# Side-chain changes in a nanobody modelled against a Corynebacterium cupin

## The starting design

The starting design is a nanobody (VHH) of 119 residues, modelled against a cupin from Corynebacterium. The target sequence may represent one domain of the protein.

Target: MDNLDTKARDLLAKAINSAHGRAAKIIINEGHLRQTAIALAKGTETSEHNAPKCESVLVLMGEIAIGDAIVGEGEFFVPDADRRTVTANEHSVYLLTTVV

Starting nanobody: QVQLVESGGGLVQAGGSLRLSCAASGIVSSISSRGWYRQAPGKERELVAGIMFRFNFIYYADSVKGRFTISRDNAKNTVYLQMNSLKPEDTAVYYCAAGLRRRPPRDYWGQGTQVTVSS

Computed backbone of the complex, before any changes:
């Protein structure tokens, strides 16, 4: 059994020390289900993703902006099919769930 | 409004220690994070250490990990940076920062304190 809290903290520390302010780790990759933890240092902006249509976002730490939506810790969000920019308003970790 | 005041900088020989303090005043109840940054001449400002309060998550730049320790005293609204085993490359102006949880996000910075490490 993996400890998601420990993985999130480690990933965020890695992102904070990264030149681009981002780190990612696949947590689950089972059949068509993929869950990826993404950490962003405060102020980091990611470009639109080439993402599958069935994405969902759960913020584990911090706060992110996805398009016009603000998603904070413990909040669950299903983005539109449109590609969106993700910006970290605070040091953040979110769990991205996709169907691949 | 948040005001941040650093103190404790100075001149120290390599291998020595210094302790920086950063006192916060004003609307401190909305502070969600505190941190230390530094800027050497001709270089970009870089992270040194920080705390996210809600998670009690403490993080360090790789270059200072094991030598520097960030801590806080909530009663005094003060964060500290204990700097041990100082090296000449640690020479910089050290700034403390506070992040506020609000929309839009706001960061506040102190005026900076000089740390000089001689060989």
């Amino acid at each position: 059994m993996d400890n998601l809290d420990t993985k999130a903290r480690d990933l965020l520390a890695k992102a904070i020390n990264s030149a681009h302010g981002r780190a990612a780790k696949i947590i689950i990759n089972e059949g068509h289900l993929r869950q990826t933890a993404i950490a962003l240092a405060k102020g980091t902006e990611t470009s639109e993703h080439n993402a599958p249509k069935c994405e969902s976002v759960l913020v584990l730490m911090g706060e992110i902006a996805i398009g016009d939506a603000i998603v904070g810790e413990g909040e669950f969000f299903v983005p539109d099919a449109d590609r969106r920019t993700v910006t970290a308003n605070e040091h953040s970790v979110y769990l991205l769930t996709t169907v691949v | 409004q948040v005001q941040l005041v650093e103190s404790g900088g100075g001149l120290v020989q390599a291998g020595g220690s210094l302790r920086l303090s950063c006192a916060a005043s004003g609307i401190v109840s909305s502070i969600s994070s505190r941190g230390w940054y530094r800027q050497a001449p001709g270089k970009e400002r870089e992270l040194v250490a920080g705390i996210m309060f809600r998670f009690n998550f403490i993080y360090y730049a790789d270059s200072v990990k094991g030598r520097f320790t960030i801590s806080r005293d909530n009663a005094k609204n003060t964060v500290y940076l204990q700097m041990n085993s100082l090296k000449p490359e640690d020479t910089a102006v050290y700034y403390c920062a506070a992040g506020l949880r609000r929309r839009p996000p706001r960061d506040y910075w102190g005026q900076g304190t000089q740390v000089t490490v001689s060989s």

All structures and outcomes here come from computation, and none reflects a measured affinity. Numbering is sequential along each chain rather than following an antibody scheme.

The nanobody lays CDR2 against a target helix and the neighbouring strands and loops. Its Phe57 rests on the target's Arg9, Leu12, Ala13 and Met61, while Tyr59 lies against Ile16 and hydrogen-bonds to His91. Met52 also touches His91, and Phe55 meets Met61 and Glu73. Framework residues Tyr60 and Asp62 form backbone hydrogen bonds with the target's Asn17.

Binder Arg54 and Arg101 form salt bridges with target Glu73. In CDR3, Arg103 and Pro105 contact the target's Ile70 and Asn89 respectively, and Asp107 pairs with Lys42. Each round changes the nanobody and compares it with the baseline, the best design so far.

## Round 1: p.Arg103Ser + p.Asp107Pro

The variant p.Arg103Ser + p.Asp107Pro is predicted to bind far more weakly, and the starting design remains the baseline. No reliable complex emerges. Serine lacks the reach with which Arg103 met target Ile70, while proline cannot replace the salt bridge to target Lys42 and constrains the backbone. Either loss could be responsible.

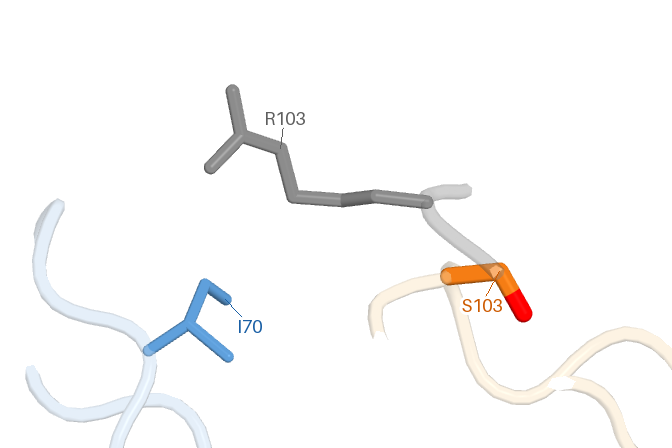
The p.Arg103Ser change beside target Ile70, with the old side chain gray, the new one orange and target residues blue. Here and below, any dashes link polar atoms that lie close in one sampled model; a bond that most other predictions lack is treated as absent in the text.

## Round 2: p.Met52Ile + p.Phe55Leu

With p.Met52Ile + p.Phe55Leu, predicted binding is much weaker, so neither change is kept. Met52 previously touched target His91, and Phe55 lay against target Met61 and Glu73. Both replacements are hydrophobic, which suggests a problem of shape, but without a dependable pose the cause stays open.

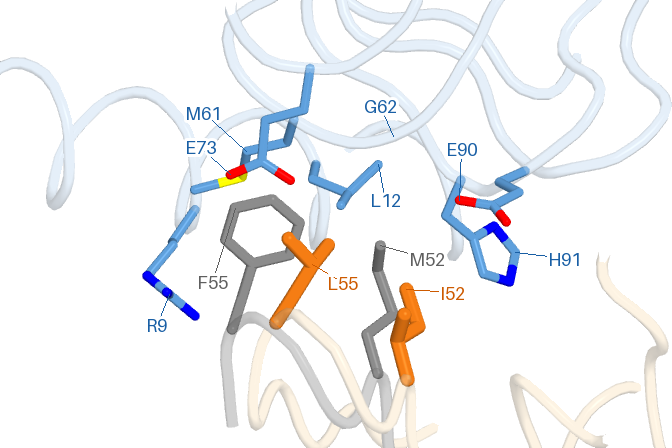
The p.Met52Ile + p.Phe55Leu changes with target Met61, Glu73 and His91.

## Round 3: p.Tyr59Leu + p.Asp107Gln

The pair p.Tyr59Leu + p.Asp107Gln is expected to bind far more weakly and is dropped. The model cannot place it with confidence. Leucine might still cover target Ile16, but it has no hydroxyl for target His91, and glutamine lacks the charge that attracted target Lys42.

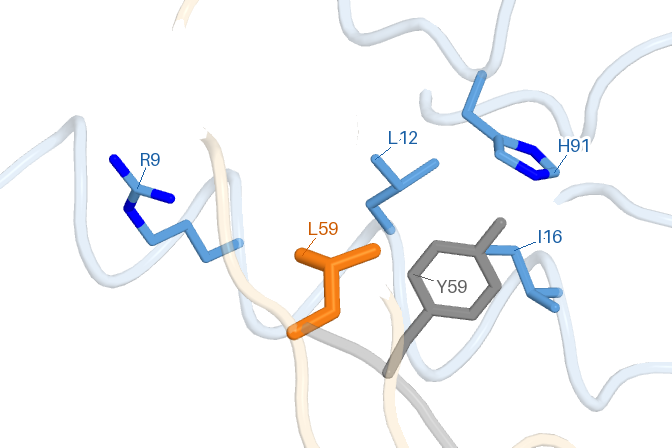
The p.Tyr59Leu change near target Ile16 and His91.

## Round 4: p.Arg54Tyr + p.Tyr59Lys

Introducing p.Arg54Tyr + p.Tyr59Lys greatly weakens predicted binding, leaving the baseline as it is. No trustworthy pose is found. The first change removes a salt bridge to target Glu73. The second substitutes a flexible, charged chain for the ring beside target Ile16, plausibly a poor match for that nonpolar surface.

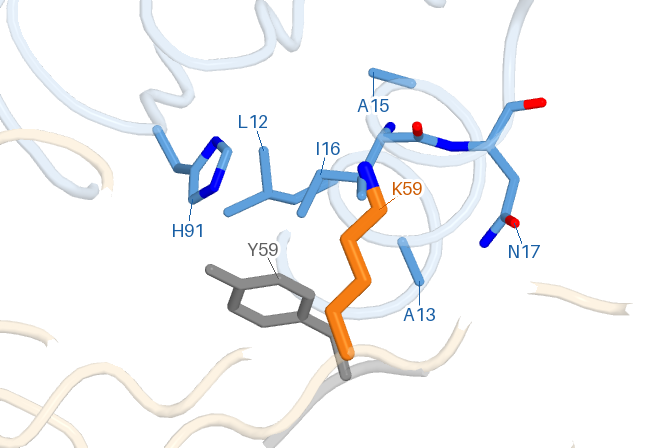
The p.Tyr59Lys change near target Ile16 and His91, with the variant overlaid on the earlier design's pose.

## Round 5: p.Phe57Asp + p.Asp107Phe

The design carrying p.Phe57Asp + p.Asp107Phe is predicted to bind much more weakly and is set aside. Its position on the target is uncertain. Aspartate would bring charge to the greasy patch of target Leu12, Ala13 and Met61, probably at a cost in shedding water. The salt bridge to target Lys42 is also forfeited.

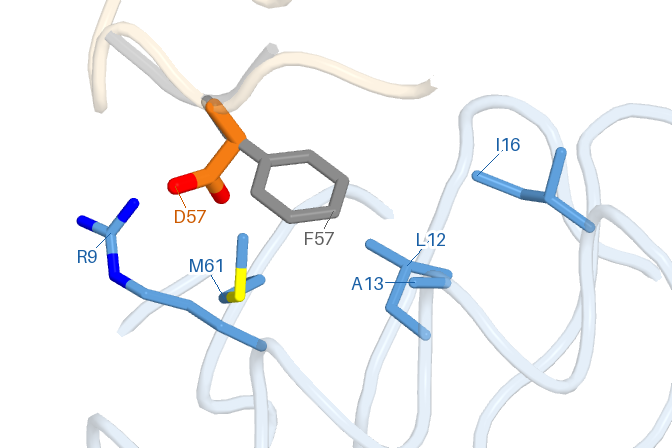
The p.Phe57Asp change among target Arg9, Leu12, Ala13 and Met61, superimposed on the earlier design's pose.

## Round 6: p.Pro105Gly + p.Asp107Tyr

For p.Pro105Gly + p.Asp107Tyr, the prediction is weaker binding, and the baseline stands. Gly105 only grazes target Lys42 and Asn89, while Tyr107 lies against Lys42 without pairing with its charge. Binder Pro104 takes up contact with Asn89, and Arg102 gains a salt bridge to target Glu63. These gains apparently fall short of what is lost.

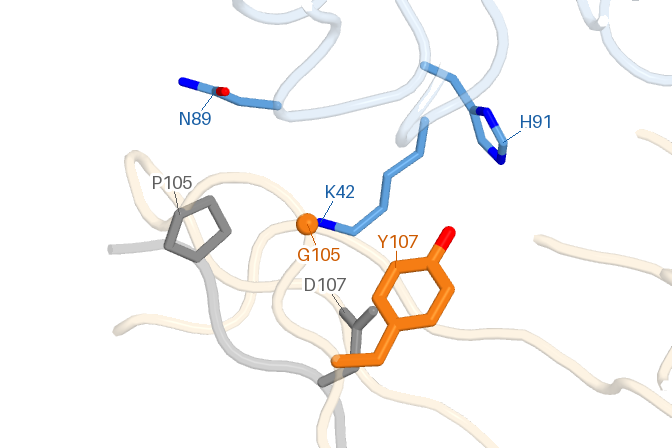
The p.Pro105Gly + p.Asp107Tyr changes beside target Lys42 and Asn89.

## Round 7: p.Phe55Asp + p.Phe57Trp

The combination p.Phe55Asp + p.Phe57Trp is modelled as binding far more weakly and goes no further. It yields no convincing complex. Aspartate would sit near the like-charged target Glu73, and tryptophan may be too bulky for the space phenylalanine filled against the target helix.

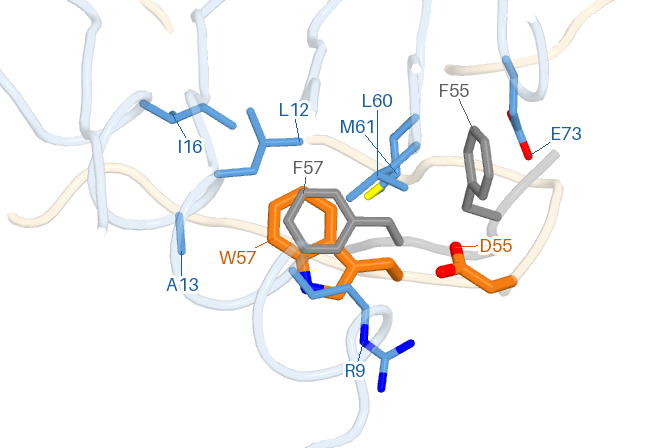
The p.Phe55Asp + p.Phe57Trp changes with target Arg9, Leu12, Met61 and Glu73.

## Round 8: p.Met52Lys + p.Arg54Val

After p.Met52Lys + p.Arg54Val, expected binding is far weaker, and both changes are discarded. The pose is again unresolved. Lysine introduces charge where methionine gave nonpolar contact with target His91, and valine cannot form a salt bridge with target Glu73. Moving the positive charge along CDR2 does not appear to compensate.

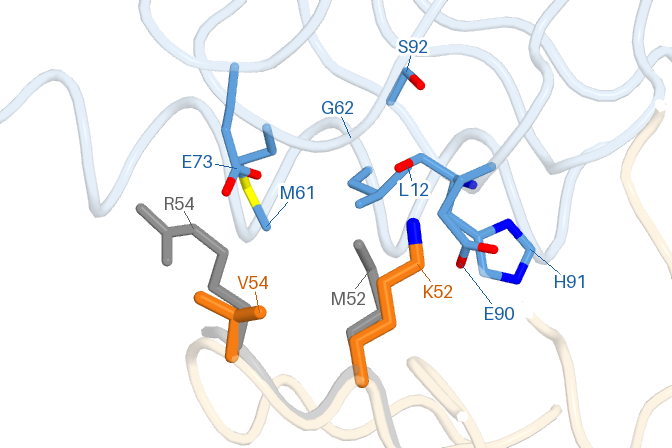
The p.Met52Lys + p.Arg54Val changes near target Glu73, Glu90 and His91, overlaid on the earlier design's pose.

## Round 9: p.Asn56His + p.Tyr59Pro

The variant p.Asn56His + p.Tyr59Pro is predicted to bind far more weakly, so the baseline is retained. No reliable placement results. Asn56 only brushed target Arg9, whereas Tyr59 engaged target Ile16 and His91. Proline removes that ring and may distort the backbone, making it the likelier cause, though the pair cannot establish this.

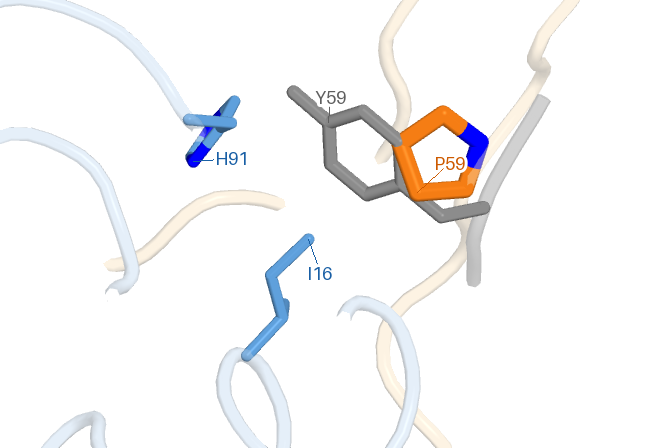
The p.Tyr59Pro change beside target Ile16 and His91.

## Round 10: p.Phe57Ile + p.Arg103Ile

With p.Phe57Ile + p.Arg103Ile, the nanobody is expected to bind much more weakly, and neither change survives. The model settles on no clear pose. Branched Ile57 may cover the target helix less well than a flat ring, and Ile103 may not reach target Ile70 as arginine did.

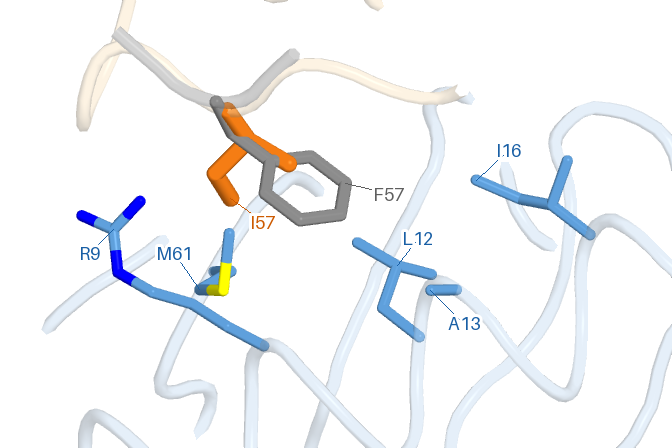
The p.Phe57Ile change near target Arg9, Leu12, Ala13 and Met61, laid over the earlier design's pose.

## Round 11: p.Met52Leu + p.Phe55Val

The pair p.Met52Leu + p.Phe55Val is predicted to bind more tightly and becomes the baseline. Leu52 touches target Glu90 as well as His91. Val55 gives up target Met61 but keeps the contact with Glu73 and the backbone hydrogen bond to Arg9. Binder Ser33 gains a hydrogen bond to Glu90.

An aromatic ring is thus dispensable at position 55. The contrast with round 2, which used similarly hydrophobic residues at the same positions, suggests that exact shape matters here.

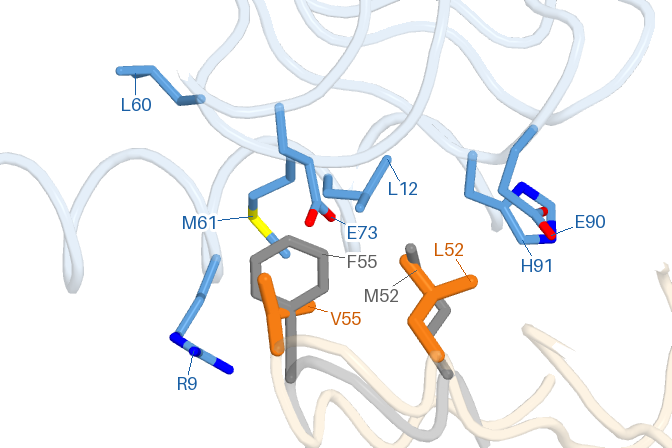
The p.Met52Leu + p.Phe55Val changes with target Arg9, Met61, Glu73, Glu90 and His91.

## Round 12: p.Ser33Lys + p.Asp107Ala

Adding p.Ser33Lys + p.Asp107Ala makes predicted binding far weaker, so the round 11 baseline holds. No dependable complex forms in the model. Lysine might seem suited to target Glu90, but it may be too long for the place where serine made its hydrogen bond. Alanine simultaneously removes the salt bridge to target Lys42.

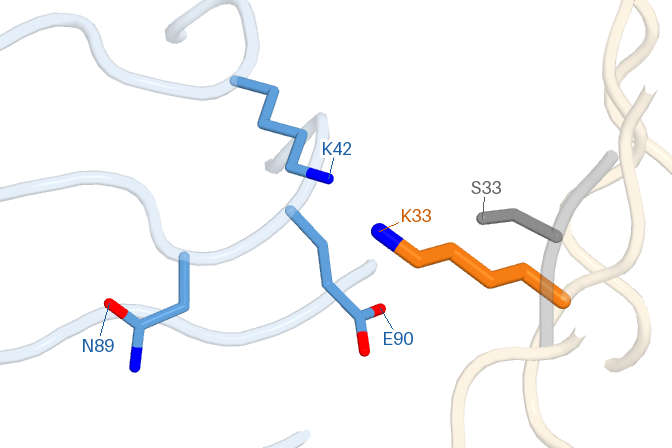
The p.Ser33Lys change near target Lys42, Asn89 and Glu90.

## Round 13: p.Leu52Met + p.Ile58Leu

The design with p.Leu52Met + p.Ile58Leu is expected to bind more tightly, and both changes are carried forward. The restored Met52 touches target His91 but loses Glu90, and position 58 has no steady target contact before or after.

The gains lie elsewhere: binder Ser32 hydrogen-bonds to Glu90, Val55 reaches target Met61, and the Asn56 backbone hydrogen-bonds to target Arg9. The loops may be seated better, although neither change can be credited alone.

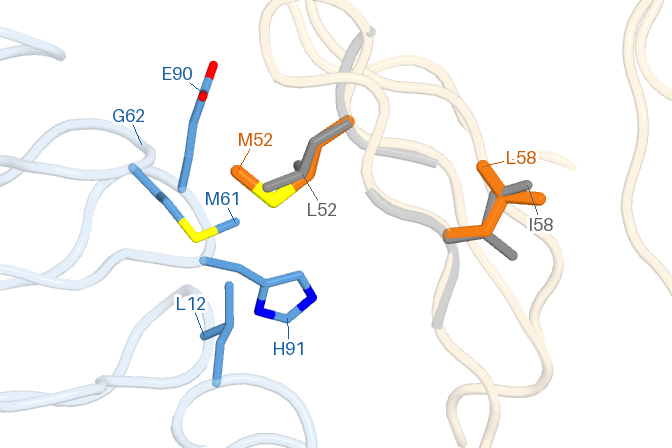
The p.Leu52Met + p.Ile58Leu changes with target Met61, Glu90 and His91.

## Round 14: p.Arg34Met + p.Pro105Gly

For p.Arg34Met + p.Pro105Gly, tighter binding is predicted, making this the new baseline. Neither new residue steadily touches the target, and the contact between Pro105 and target Asn89 disappears. Binder Arg102 gains hydrogen bonds with target Glu63 and the Ile70 backbone, and Met52 gains contact with Glu90. Meanwhile, binder Arg101 loses target Glu63 and Glu73, and Ser32 loses its bond to Glu90.

Glycine may let CDR3 rearrange. It also featured in round 6, where Asp107 was replaced, which hints that the lost salt bridge mattered there. Other differences between the designs prevent a firm conclusion.

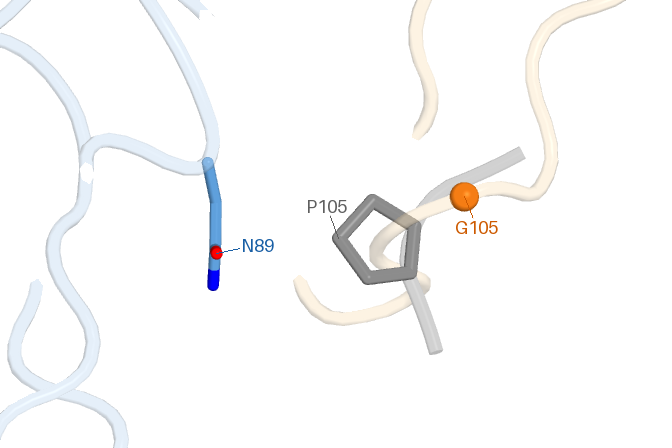
The p.Pro105Gly change beside target Asn89.

## Round 15: p.Tyr59Arg + p.Asp107Tyr

The variant p.Tyr59Arg + p.Asp107Tyr is predicted to bind far more weakly and is not adopted. It has no credible pose. Arginine can form hydrogen bonds but probably fits target Ile16 and His91 less well than tyrosine, and the charge pairing with target Lys42 is again removed.

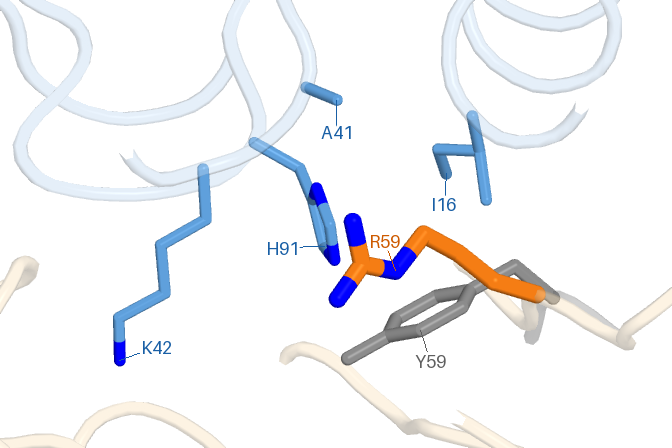
The p.Tyr59Arg change near target Ile16 and His91, superimposed on the earlier design's pose.

## Round 16: p.Arg54Lys + p.Tyr59His

With p.Arg54Lys + p.Tyr59His, modelled binding is weaker, and the baseline is unchanged. Lys54 touches target Glu73 without forming the salt bridge, and His59 rests on target Ile16 and His91 without the hydrogen bond. Binder Ser32 regains its bond to target Glu90, while Met52 loses contact with it. These conservative changes seem to preserve the placement but miss the reach and geometry that the polar contacts need.

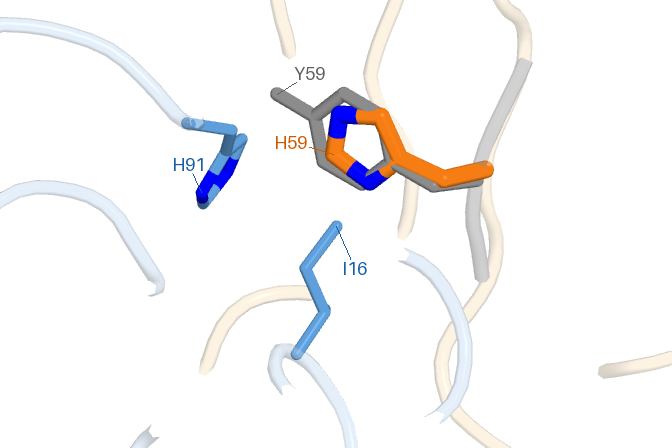
The p.Tyr59His change beside target Ile16 and His91.

## The final design

The best design is that of round 14, which differs from the start by p.Arg34Met + p.Phe55Val + p.Ile58Leu + p.Pro105Gly. It is predicted to bind far more tightly than the starting nanobody, and its interface is modelled with confidence.

Final nanobody: QVQLVESGGGLVQAGGSLRLSCAASGIVSSISSMGWYRQAPGKERELVAGIMFRVNFLYYADSVKGRFTISRDNAKNTVYLQMNSLKPEDTAVYYCAAGLRRRPGRDYWGQGTQVTVSS

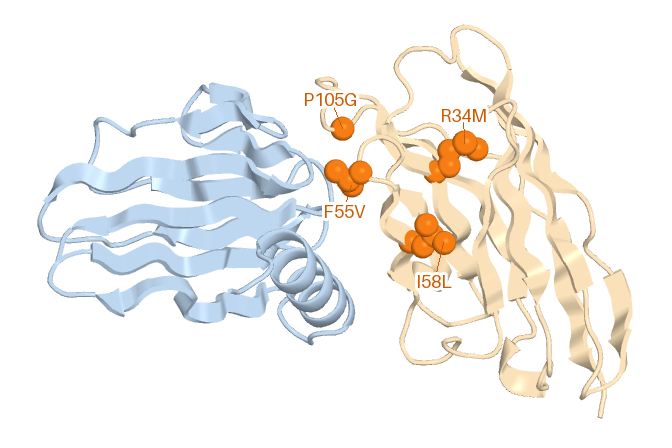
The whole final complex, with the target pale blue, the nanobody pale orange and side chains that differ from the start as orange spheres.

## What this target wants from a binder

Because changes came in pairs, preferences at single positions remain inferences. The predictions favor a CDR2 core with Phe57 on the target's Arg9, Leu12, Ala13 and Met61, and Tyr59 covering Ile16 while hydrogen-bonding to His91. Beside these, they favor methionine or leucine at binder position 52 and compact valine at 55. Backbone hydrogen bonds tie binder residues 55 and 56 to target Arg9, and residues 60 and 62 to Asn17.

Around this core, the predictions favor Arg54 opposite target Glu73, Asp107 opposite Lys42, and small, polar Ser33 beside Glu90. In the final CDR3, which carries flexible Gly105, Arg102 engages target Glu63, Ile70 and Glu75, while Pro104 rests on Ile70 and Asn89.

The predictions argue against placing charge at binder positions 52, 55, 57 or 59, and against assuming that a similar side chain will serve equally well. Every variant that replaces Arg54, Phe57, Tyr59 or Asp107 is predicted to bind more weakly, so the favored course is to preserve those residues and adjust their neighbours.